# Side-chain swaps in a nanobody against a phage helix-turn-helix protein

The target was a helix-turn-helix domain-containing protein from an uncultured Caudovirales phage, possibly a single domain of it. The site of interest spanned a helical face and the adjoining strands and loops.

Target sequence: MSSEIKAMNLPRQQAKLYAALASGTDVLIDDLFRILMDREPPKTAQQHLGPYIVKLNRRLQTHGMVVSPGALKRTYALKKLQVQK

Starting nanobody: QVQLQESGGGLVEAGGSLRLSCLGSGLFSSIDFVGWFRQAPGKEREFVASIGLGDGITNYADSVKGRFTISRDNAKNTVYLQMSSLKPEDTAVYYCAGVGPFTPLVWGQGTQVTVSS

Folding the sequences together gives this model.
Amino acid sequence: MSSEIKAMNLPRQQAKLYAALASGTDVLIDDLFRILMDREPPKTAQQHLGPYIVKLNRRLQTHGMVVSPGALKRTYALKKLQVQK
Amino acid sequence: QVQLQESGGGLVEAGGSLRLSCLGSGLFSSIDFVGWFRQAPGKEREFVASIGLGDGITNYADSVKGRFTISRDNAKNTVYLQMSSLKPEDTAVYYCAGVGPFTPLVWGQGTQVTVSS
Repeated sequence: MSSEIKAMNLPRQQAKLYAALASGTDVLIDDLFRILMDREPPKTAQQHLGPYIVKLNRRLQTHGMVVSPGALKRTYALKKLQVQK
Repeated sequence: QVQLQESGGGLVEAGGSLRLSCLGSGLFSSIDFVGWFRQAPGKEREFVASIGLGDGITNYADSVKGRFTISRDNAKNTVYLQMSSLKPEDTAVYYCAGVGPFTPLVWGQGTQVTVSS
């Protein structure tokens, strides 16, 4: 079990999003939608995810992390707020 | 696009006060959260405080609770960090950062705060 998920005390849906994004690679919006909603994503999937991303970031930012759009189109990525390059 | 610019840093004696400003420009309405972070040389950047621009809900790192206050002025697209009872350990470059669910994370360039004993 991820110690980070326990330490942040994430609600179930936020924990699902975090687990899918934890590697830090770009994750397709459609894949995140399927994980969270358990159905085929509509073209508006990103808009549906918005409120969940906001709620997750409220928890993550106090732990030095944030989820924001990734480098690849139609993705999100977890980013650590570490030493600036 | 969104741009953030910090100001208000400087040299202050221990026990003193300083107010930092984070001015947003461009598509600032796309930003949901603004946070302050700080980084001392050789250390990882750490969270200081955050505020939700819509709901005004604040969060603080334990190390600054009771001494620092984050606030917003939506009319001026500005977020403030009022720092009081400053300690030498508060010495760092302070950064503001903004993020929204559809807007990539954006950082300001930082403002130096130096607290002398």

All structures and effects on binding described here were computed, and none was tested experimentally. Numbering runs sequentially along each chain, without an antibody scheme. Every swap was made in the nanobody and compared with the reference, the best design up to that point. The starting design had no reliable docking position.

## Trial 1: F102L/L105V

Two hydrophobic CDR3 residues, Phe102 and Leu105, were made smaller; neither had assignable contacts. The variant ranked about level with the start, which remained the reference. It still found no settled position on the target.

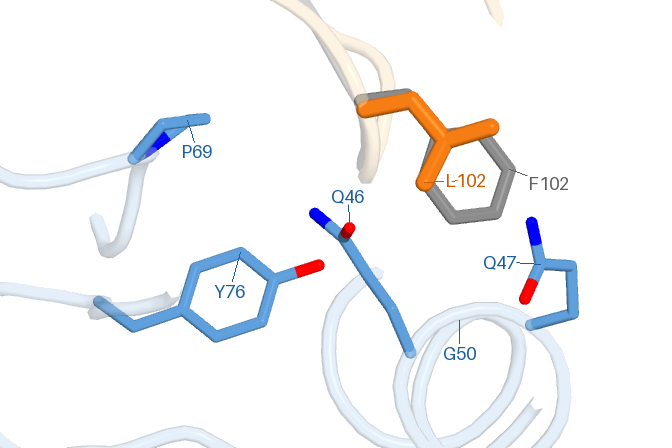
F102L near target Gln46, Gln47 and Pro69, with the old side chain gray, the new one orange and target residues blue. Here and below, any dashes link polar atoms that lie close in one sampled model; the discussion ignores those that don't recur across predictions.

## Trial 2: I57W/P101Y

Aromatics replaced Ile57 in CDR2 and Pro101 in CDR3, again with no known contacts to lose. The modelled interaction got much stronger, and this became the reference. Trp57 lay against target Arg58. Tyr101 packed against target Gln46, Gly50 and Ile53, while its backbone hydrogen-bonded to Gln46 and Tyr76. Glycine leaves room on a helix surface for a ring, so Tyr101 was a plausible anchor, though this trial could not separate the swaps.

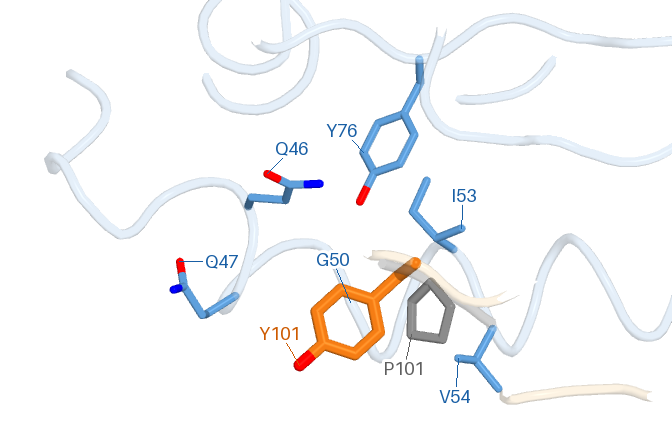
P101Y among target Gln46, Gly50, Ile53 and Tyr76.

## Trial 3: S50Y/F102L

Ser50 in CDR2 had hydrogen-bonded to target Gln61, and Phe102 had rested on target Gln46 and Gln47. Swapping both ranked far worse. Tyr50 touched Gln61 without the hydrogen bond, Leu102 kept only Gln46, and the nanobody's framework Phe47 lost target Gln61 and Thr62. A ring may have crowded the serine's small space, but Leu102 could have contributed.

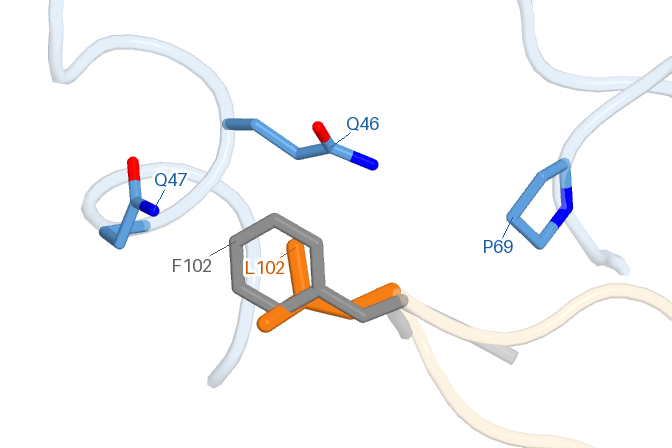
F102L beside target Gln46, Gln47 and Pro69.

## Trial 4: Y101F

This swap removed just the hydroxyl from Tyr101, which sat on target Gln46, Gly50 and Ile53. The variant underperformed badly in silico. Phe101 actually touched more of the target, adding Gln47, Leu49 and Tyr76, but lost its backbone hydrogen bond to Gln46. Nanobody Asp32, Asn59 and Phe102 also shed contacts, while Trp107 gained target Gln84. The hydroxyl had no identified partner, so any role in seating the ring was only an inference.

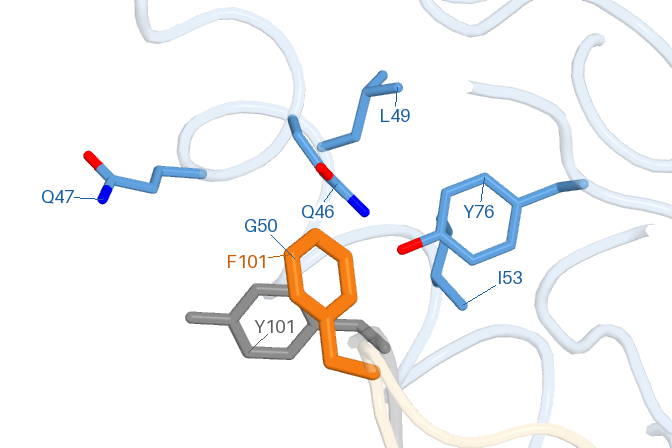
Y101F with target Gln46, Gln47, Leu49, Gly50, Ile53 and Tyr76.

## Trial 5: D55N/L105E

Asp55 in CDR2 had formed a salt bridge with target Arg58. Leu105 had packed against target Val66 and Leu81, its backbone bonded to Ser68. With both replaced, the modelled interaction became much weaker and the docking uncertain. Neutralizing the salt bridge or putting a carboxylate on a hydrophobic patch could each explain that.

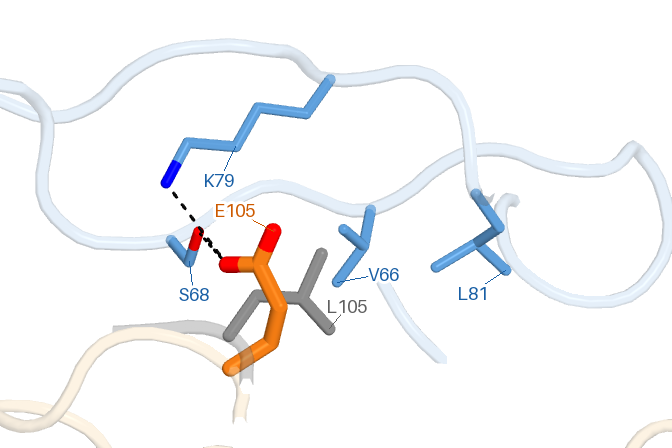
L105E near target Val66, Ser68, Lys79 and Leu81.

## Trial 6: Y101M/T103Y

Methionine replaced the Tyr101 ring on the target helix, and tyrosine replaced Thr103, which only grazed target Pro69. The pair ranked worse. Met101 kept the backbone hydrogen bonds but traded packing on target Gln46 for Val54, and Tyr103 gained nothing. Nanobody Asp32, Phe33 and Leu105 lost contacts too, suggesting a slightly shifted fit.

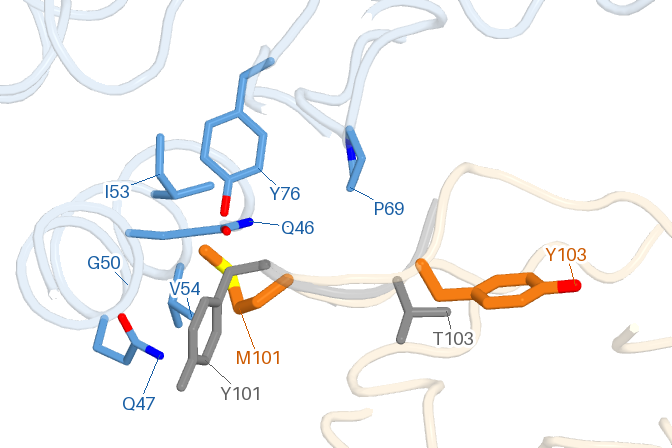
Y101M/T103Y with target Gln46, Gly50, Ile53, Val54 and Pro69.

## Trial 7: D55P/W57F

Both CDR2 residues had engaged target Arg58, Asp55 by charge and Trp57 by packing. The variant fell far behind the reference in silico and had no dependable binding mode. Proline removed the charge and restricted the backbone, making it the likelier cause, although the smaller ring was not tested alone.

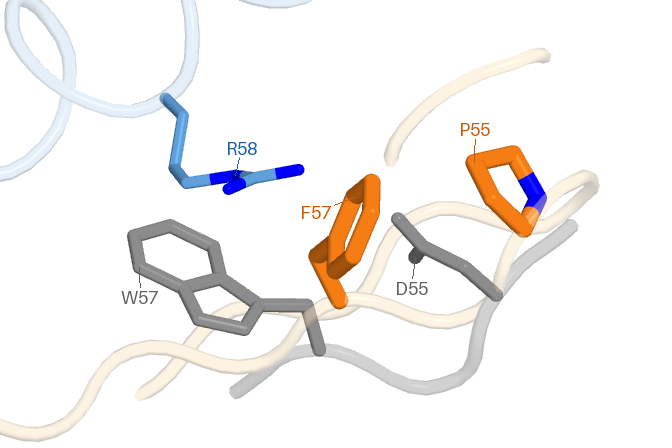
D55P/W57F next to target Arg58.

## Trial 8: D32E/F33Q

In CDR1, Asp32 had touched target Val54, and Phe33 had spanned target Val54, Asn57, Arg58 and Gln61. The modelled interaction got weaker with these swaps. The nanobody also docked differently: Glu32 brushed target Leu28, while Gln33 met target Leu72 and Lys73 and hydrogen-bonded to the latter's backbone. Losing the broad ring may have released the original site.

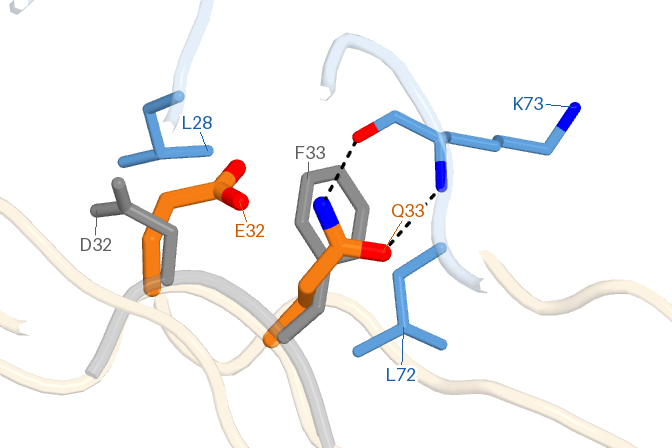
D32E/F33Q with target Leu28, Leu72 and Lys73, the old binder laid onto the new pose.

## Trial 9: N59Y

Asn59 in CDR2 had hydrogen-bonded to the backbone of target Arg58 and touched Thr62. Tyrosine here ranked far worse. It packed against both residues but gave up the hydrogen bond, and nanobody Phe47 lost target Gln61. The spot appeared to favor a well-placed amide over aromatic bulk.

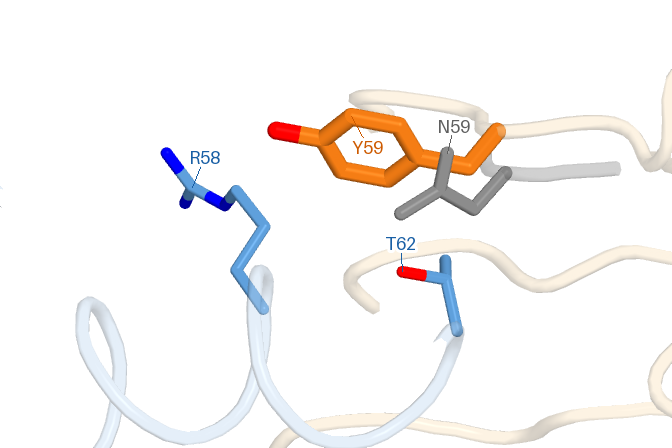
N59Y against target Arg58 and Thr62.

## Trial 10: F102Q

Phe102, lying on target Gln46 and Gln47, became glutamine. This outperformed the reference in silico and was carried forward. Gln102 touched only Gln46, so added contacts did not explain the gain. A polar side chain may simply have suited this glutamine-rich surface better.

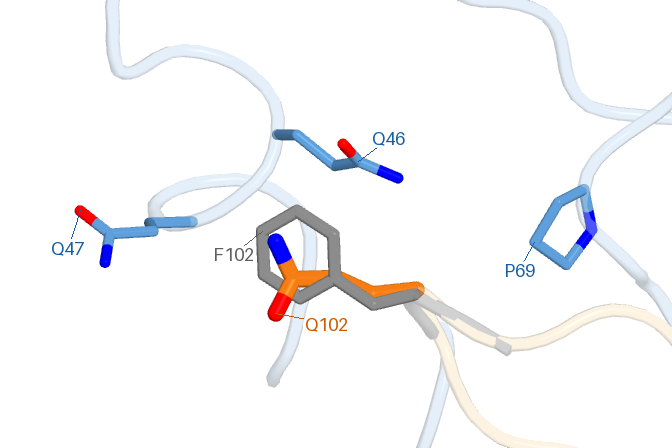
F102Q beside target Gln46, Gln47 and Pro69.

## Trial 11: N59A/Y101K

These swaps removed the Asn59 amide that bonded to target Arg58 and the Tyr101 ring that covered target Gln46, Gly50 and Ile53. The ranking dropped sharply. Ala59 hardly reached target Thr62. Lys101 lay on Gly50 and Val54, keeping its backbone bond to Tyr76 but not to Gln46, and nanobody Asp32 lost Val54. Both substitutions probably cost something.

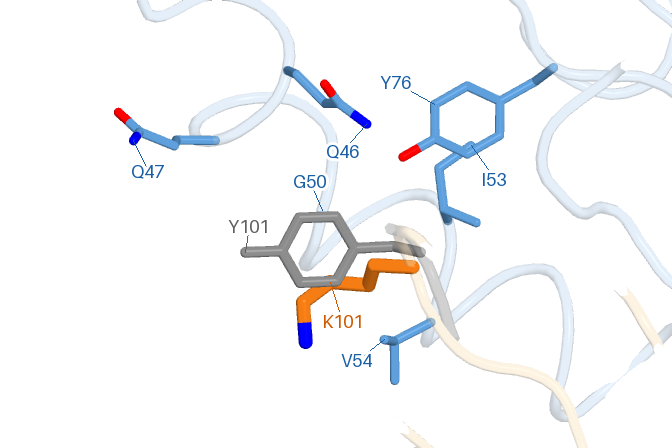
Y101K with target Gln46, Gly50, Ile53, Val54 and Tyr76.

## Trial 12: F33Y/Y101W

Two rings were enlarged: Phe33, on the target helix from Val54 to Gln61, and Tyr101, over target Gly50. The modelled interaction got far weaker, with no trustworthy placement of the nanobody. At least one of these spots may have been too snug for the extra atoms.

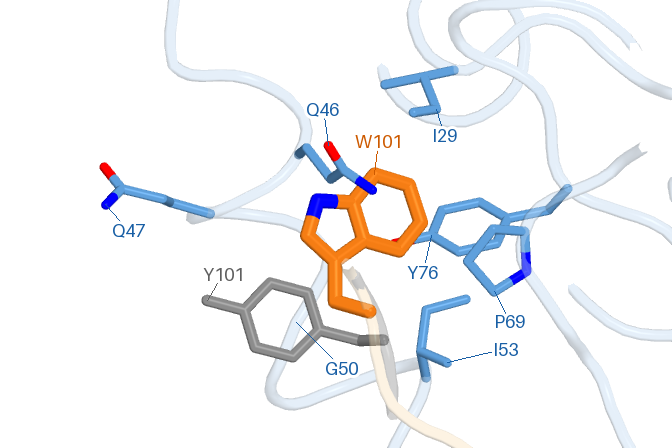
Y101W near target Gln46, Gly50, Ile53 and Tyr76, the variant laid onto the earlier design's pose.

## Trial 13: D32L

Asp32 had packed against target Val54, a hydrophobic neighbor. Leucine in its place ranked much worse. It made no consistent target contact, and nanobody Tyr101 lost target Ile53, although Gln102 gained a hydrogen bond to target Gln46. The aspartate may have helped shape CDR1, which contacts alone could not establish.

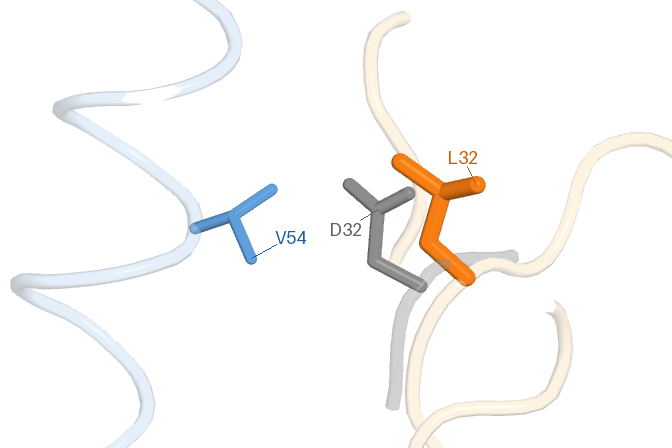
D32L beside target Val54.

## Trial 14: F33M/P104V

Phe33 had covered target Val54, Asn57, Arg58 and Gln61, and Pro104 in CDR3 had rested on target Pro69. Replacing them produced a large drop in silico and left the docking unresolved. Both swaps kept hydrophobic character but removed a ring, so shape and rigidity probably mattered at one or both positions.

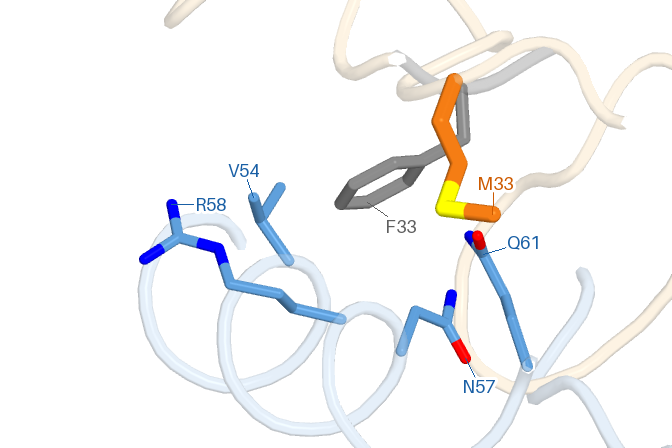
F33M with target Val54, Asn57, Arg58 and Gln61, the variant laid onto the earlier design's pose.

## Trial 15: W57I/N59Q

Trp57, against target Arg58, returned to isoleucine, and Asn59, bonded to that arginine's backbone, grew by one methylene. The modelled interaction got stronger, making this the new reference. Ile57 still packed against Arg58, so tryptophan was dispensable in this setting. Gln59 kept the backbone bond and the Thr62 contact, adding packing on Arg58 and a hydrogen bond to target Gln61. In the framework, Gln39 reached target Gln84, and Arg45 hydrogen-bonded to it while leaving target Val83. The amide's longer reach was a plausible cause, though not isolated.

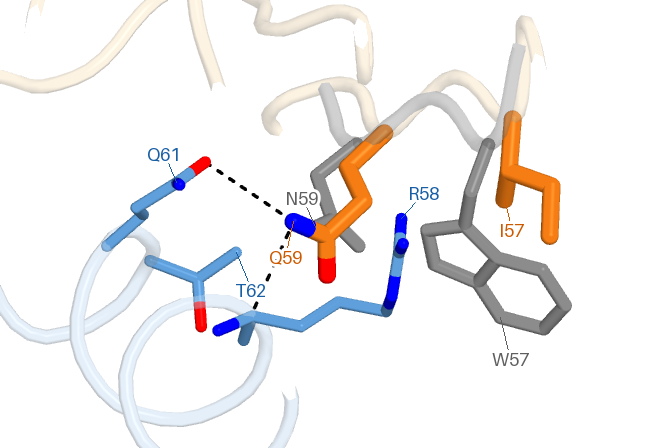
W57I/N59Q with target Arg58, Gln61 and Thr62.

## Trial 16: Q59D/P104I

Gln59 had engaged target Arg58, Gln61 and Thr62, and Pro104 had met target Pro69. The double swap ranked far worse and no longer docked convincingly. Aspartate is shorter and normally cannot donate a side-chain hydrogen bond, while isoleucine lacks proline's backbone constraint; either could have been responsible.

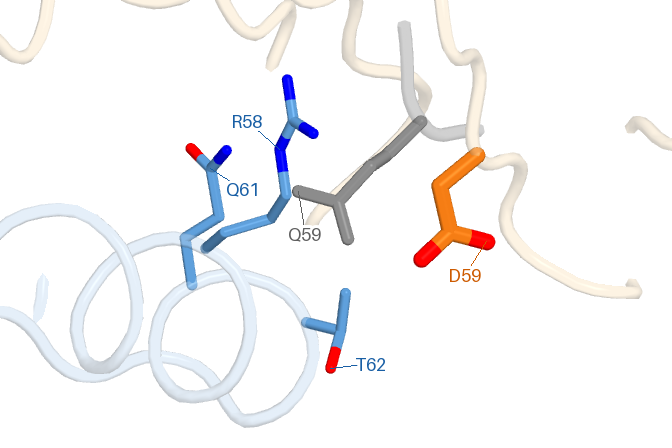
Q59D near target Arg58, Gln61 and Thr62.

## Trial 17: Y101P

Tyr101, seated on target Gln46, Gly50 and Ile53, reverted to the starting proline. The variant underperformed by a wide margin in silico. Pro101 retained the backbone hydrogen bonds to target Gln46 and Tyr76 but packed only against Gly50 and Val54, and nanobody Gln39 lost target Gln84. This isolated the tyrosine's value and suggested that backbone bonding could not replace its side-chain fit.

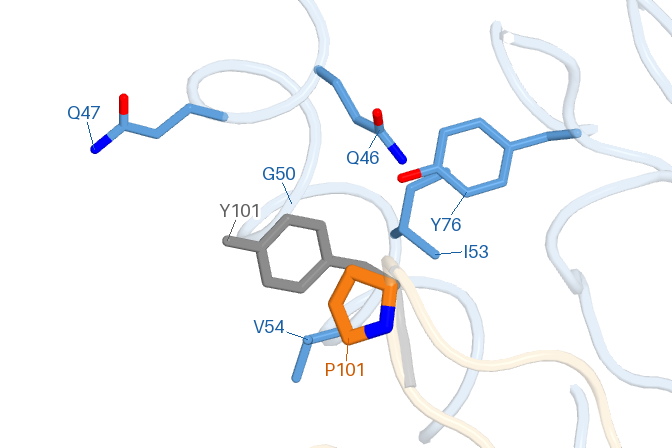
Y101P with target Gln46, Gly50, Ile53, Val54 and Tyr76.

## Trial 18: T103M

Thr103 had made only glancing contact with target Pro69. Methionine there left the modelled interaction much weaker. It merely skimmed target Ser68 and Pro69, while nanobody Val99 lost Ser68, Gln102 lost target Gln46, and Arg45 lost its hydrogen bond to target Gln84. Threonine may have supported the conformation of CDR3, consistent with the earlier tyrosine variant.

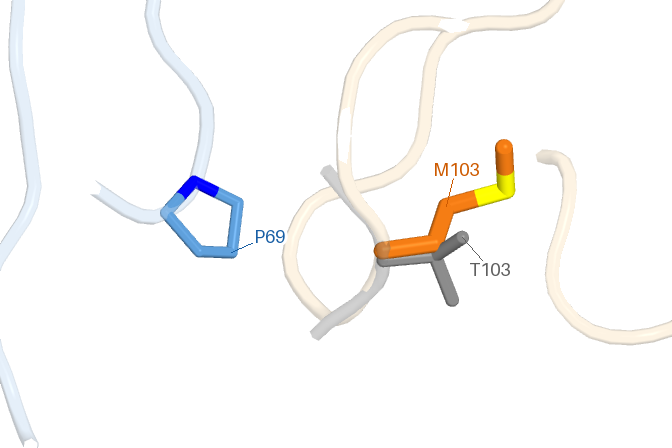
T103M next to target Pro69.

## Trial 19: G100I/P104V

Both CDR3 residues had lain by target Pro69, Gly100 just in reach and Pro104 packed against it. This pair ranked far worse, and no stable docking emerged. Glycine permits backbone angles that branched residues resist, and proline fixes others, so the loop may have lost its shape.

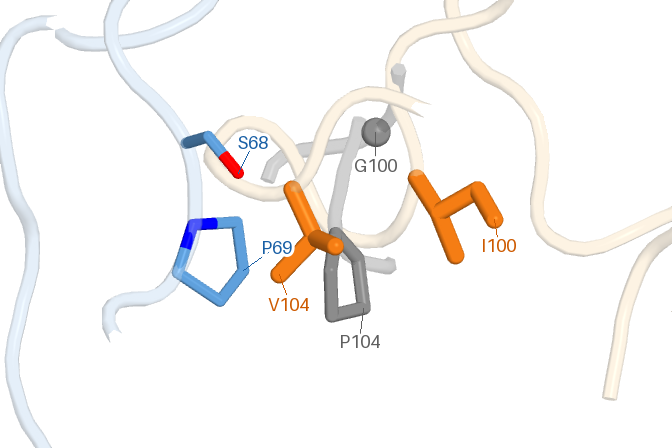
G100I/P104V near target Ser68 and Pro69, the variant laid onto the earlier design's pose.

## The best design and what the target favored

The best design came from trial 15 and differed from the start by N59Q/P101Y/F102Q. It ranked far better than the start and had a confidently predicted interface.

Final nanobody: QVQLQESGGGLVEAGGSLRLSCLGSGLFSSIDFVGWFRQAPGKEREFVASIGLGDGITQYADSVKGRFTISRDNAKNTVYLQMSSLKPEDTAVYYCAGVGYQTPLVWGQGTQVTVSS

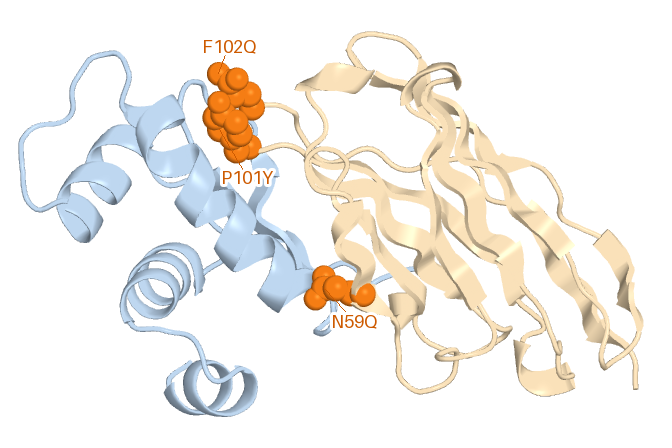
The final complex, with the target pale blue, the binder pale orange and side chains differing from the start as orange spheres.

The predictions favored tyrosine at nanobody position 101, lying over target Gly50 between Gln46 and Ile53, with polar Gln102 beside it. Further along that helix, they favored Phe33 across target Val54 to Gln61, an acidic Asp55 and a hydrophobic Ile57 at target Arg58, and hydrogen bonds to target Gln61 from small Ser50 and the longer amide of Gln59.

On the strands and loops, nanobody Val99, Leu105, Phe37 and Trp107 packed around target Val66 and Leu81, Pro104 met target Pro69, and Gln39 and Arg45 reached target Gln84. The framework contacts were never varied, and the preferences at 33, 50, 55, 57, 100, 104 and 105 rested on paired swaps.

The models argued against replacing Tyr101, even with phenylalanine, against an aromatic at 59, and against large hydrophobic residues at 32 or 103, where the originals touched little but seemed to support their loops. With less certainty, they also disfavored charge at 105 and the loss of Gly100 or Pro104.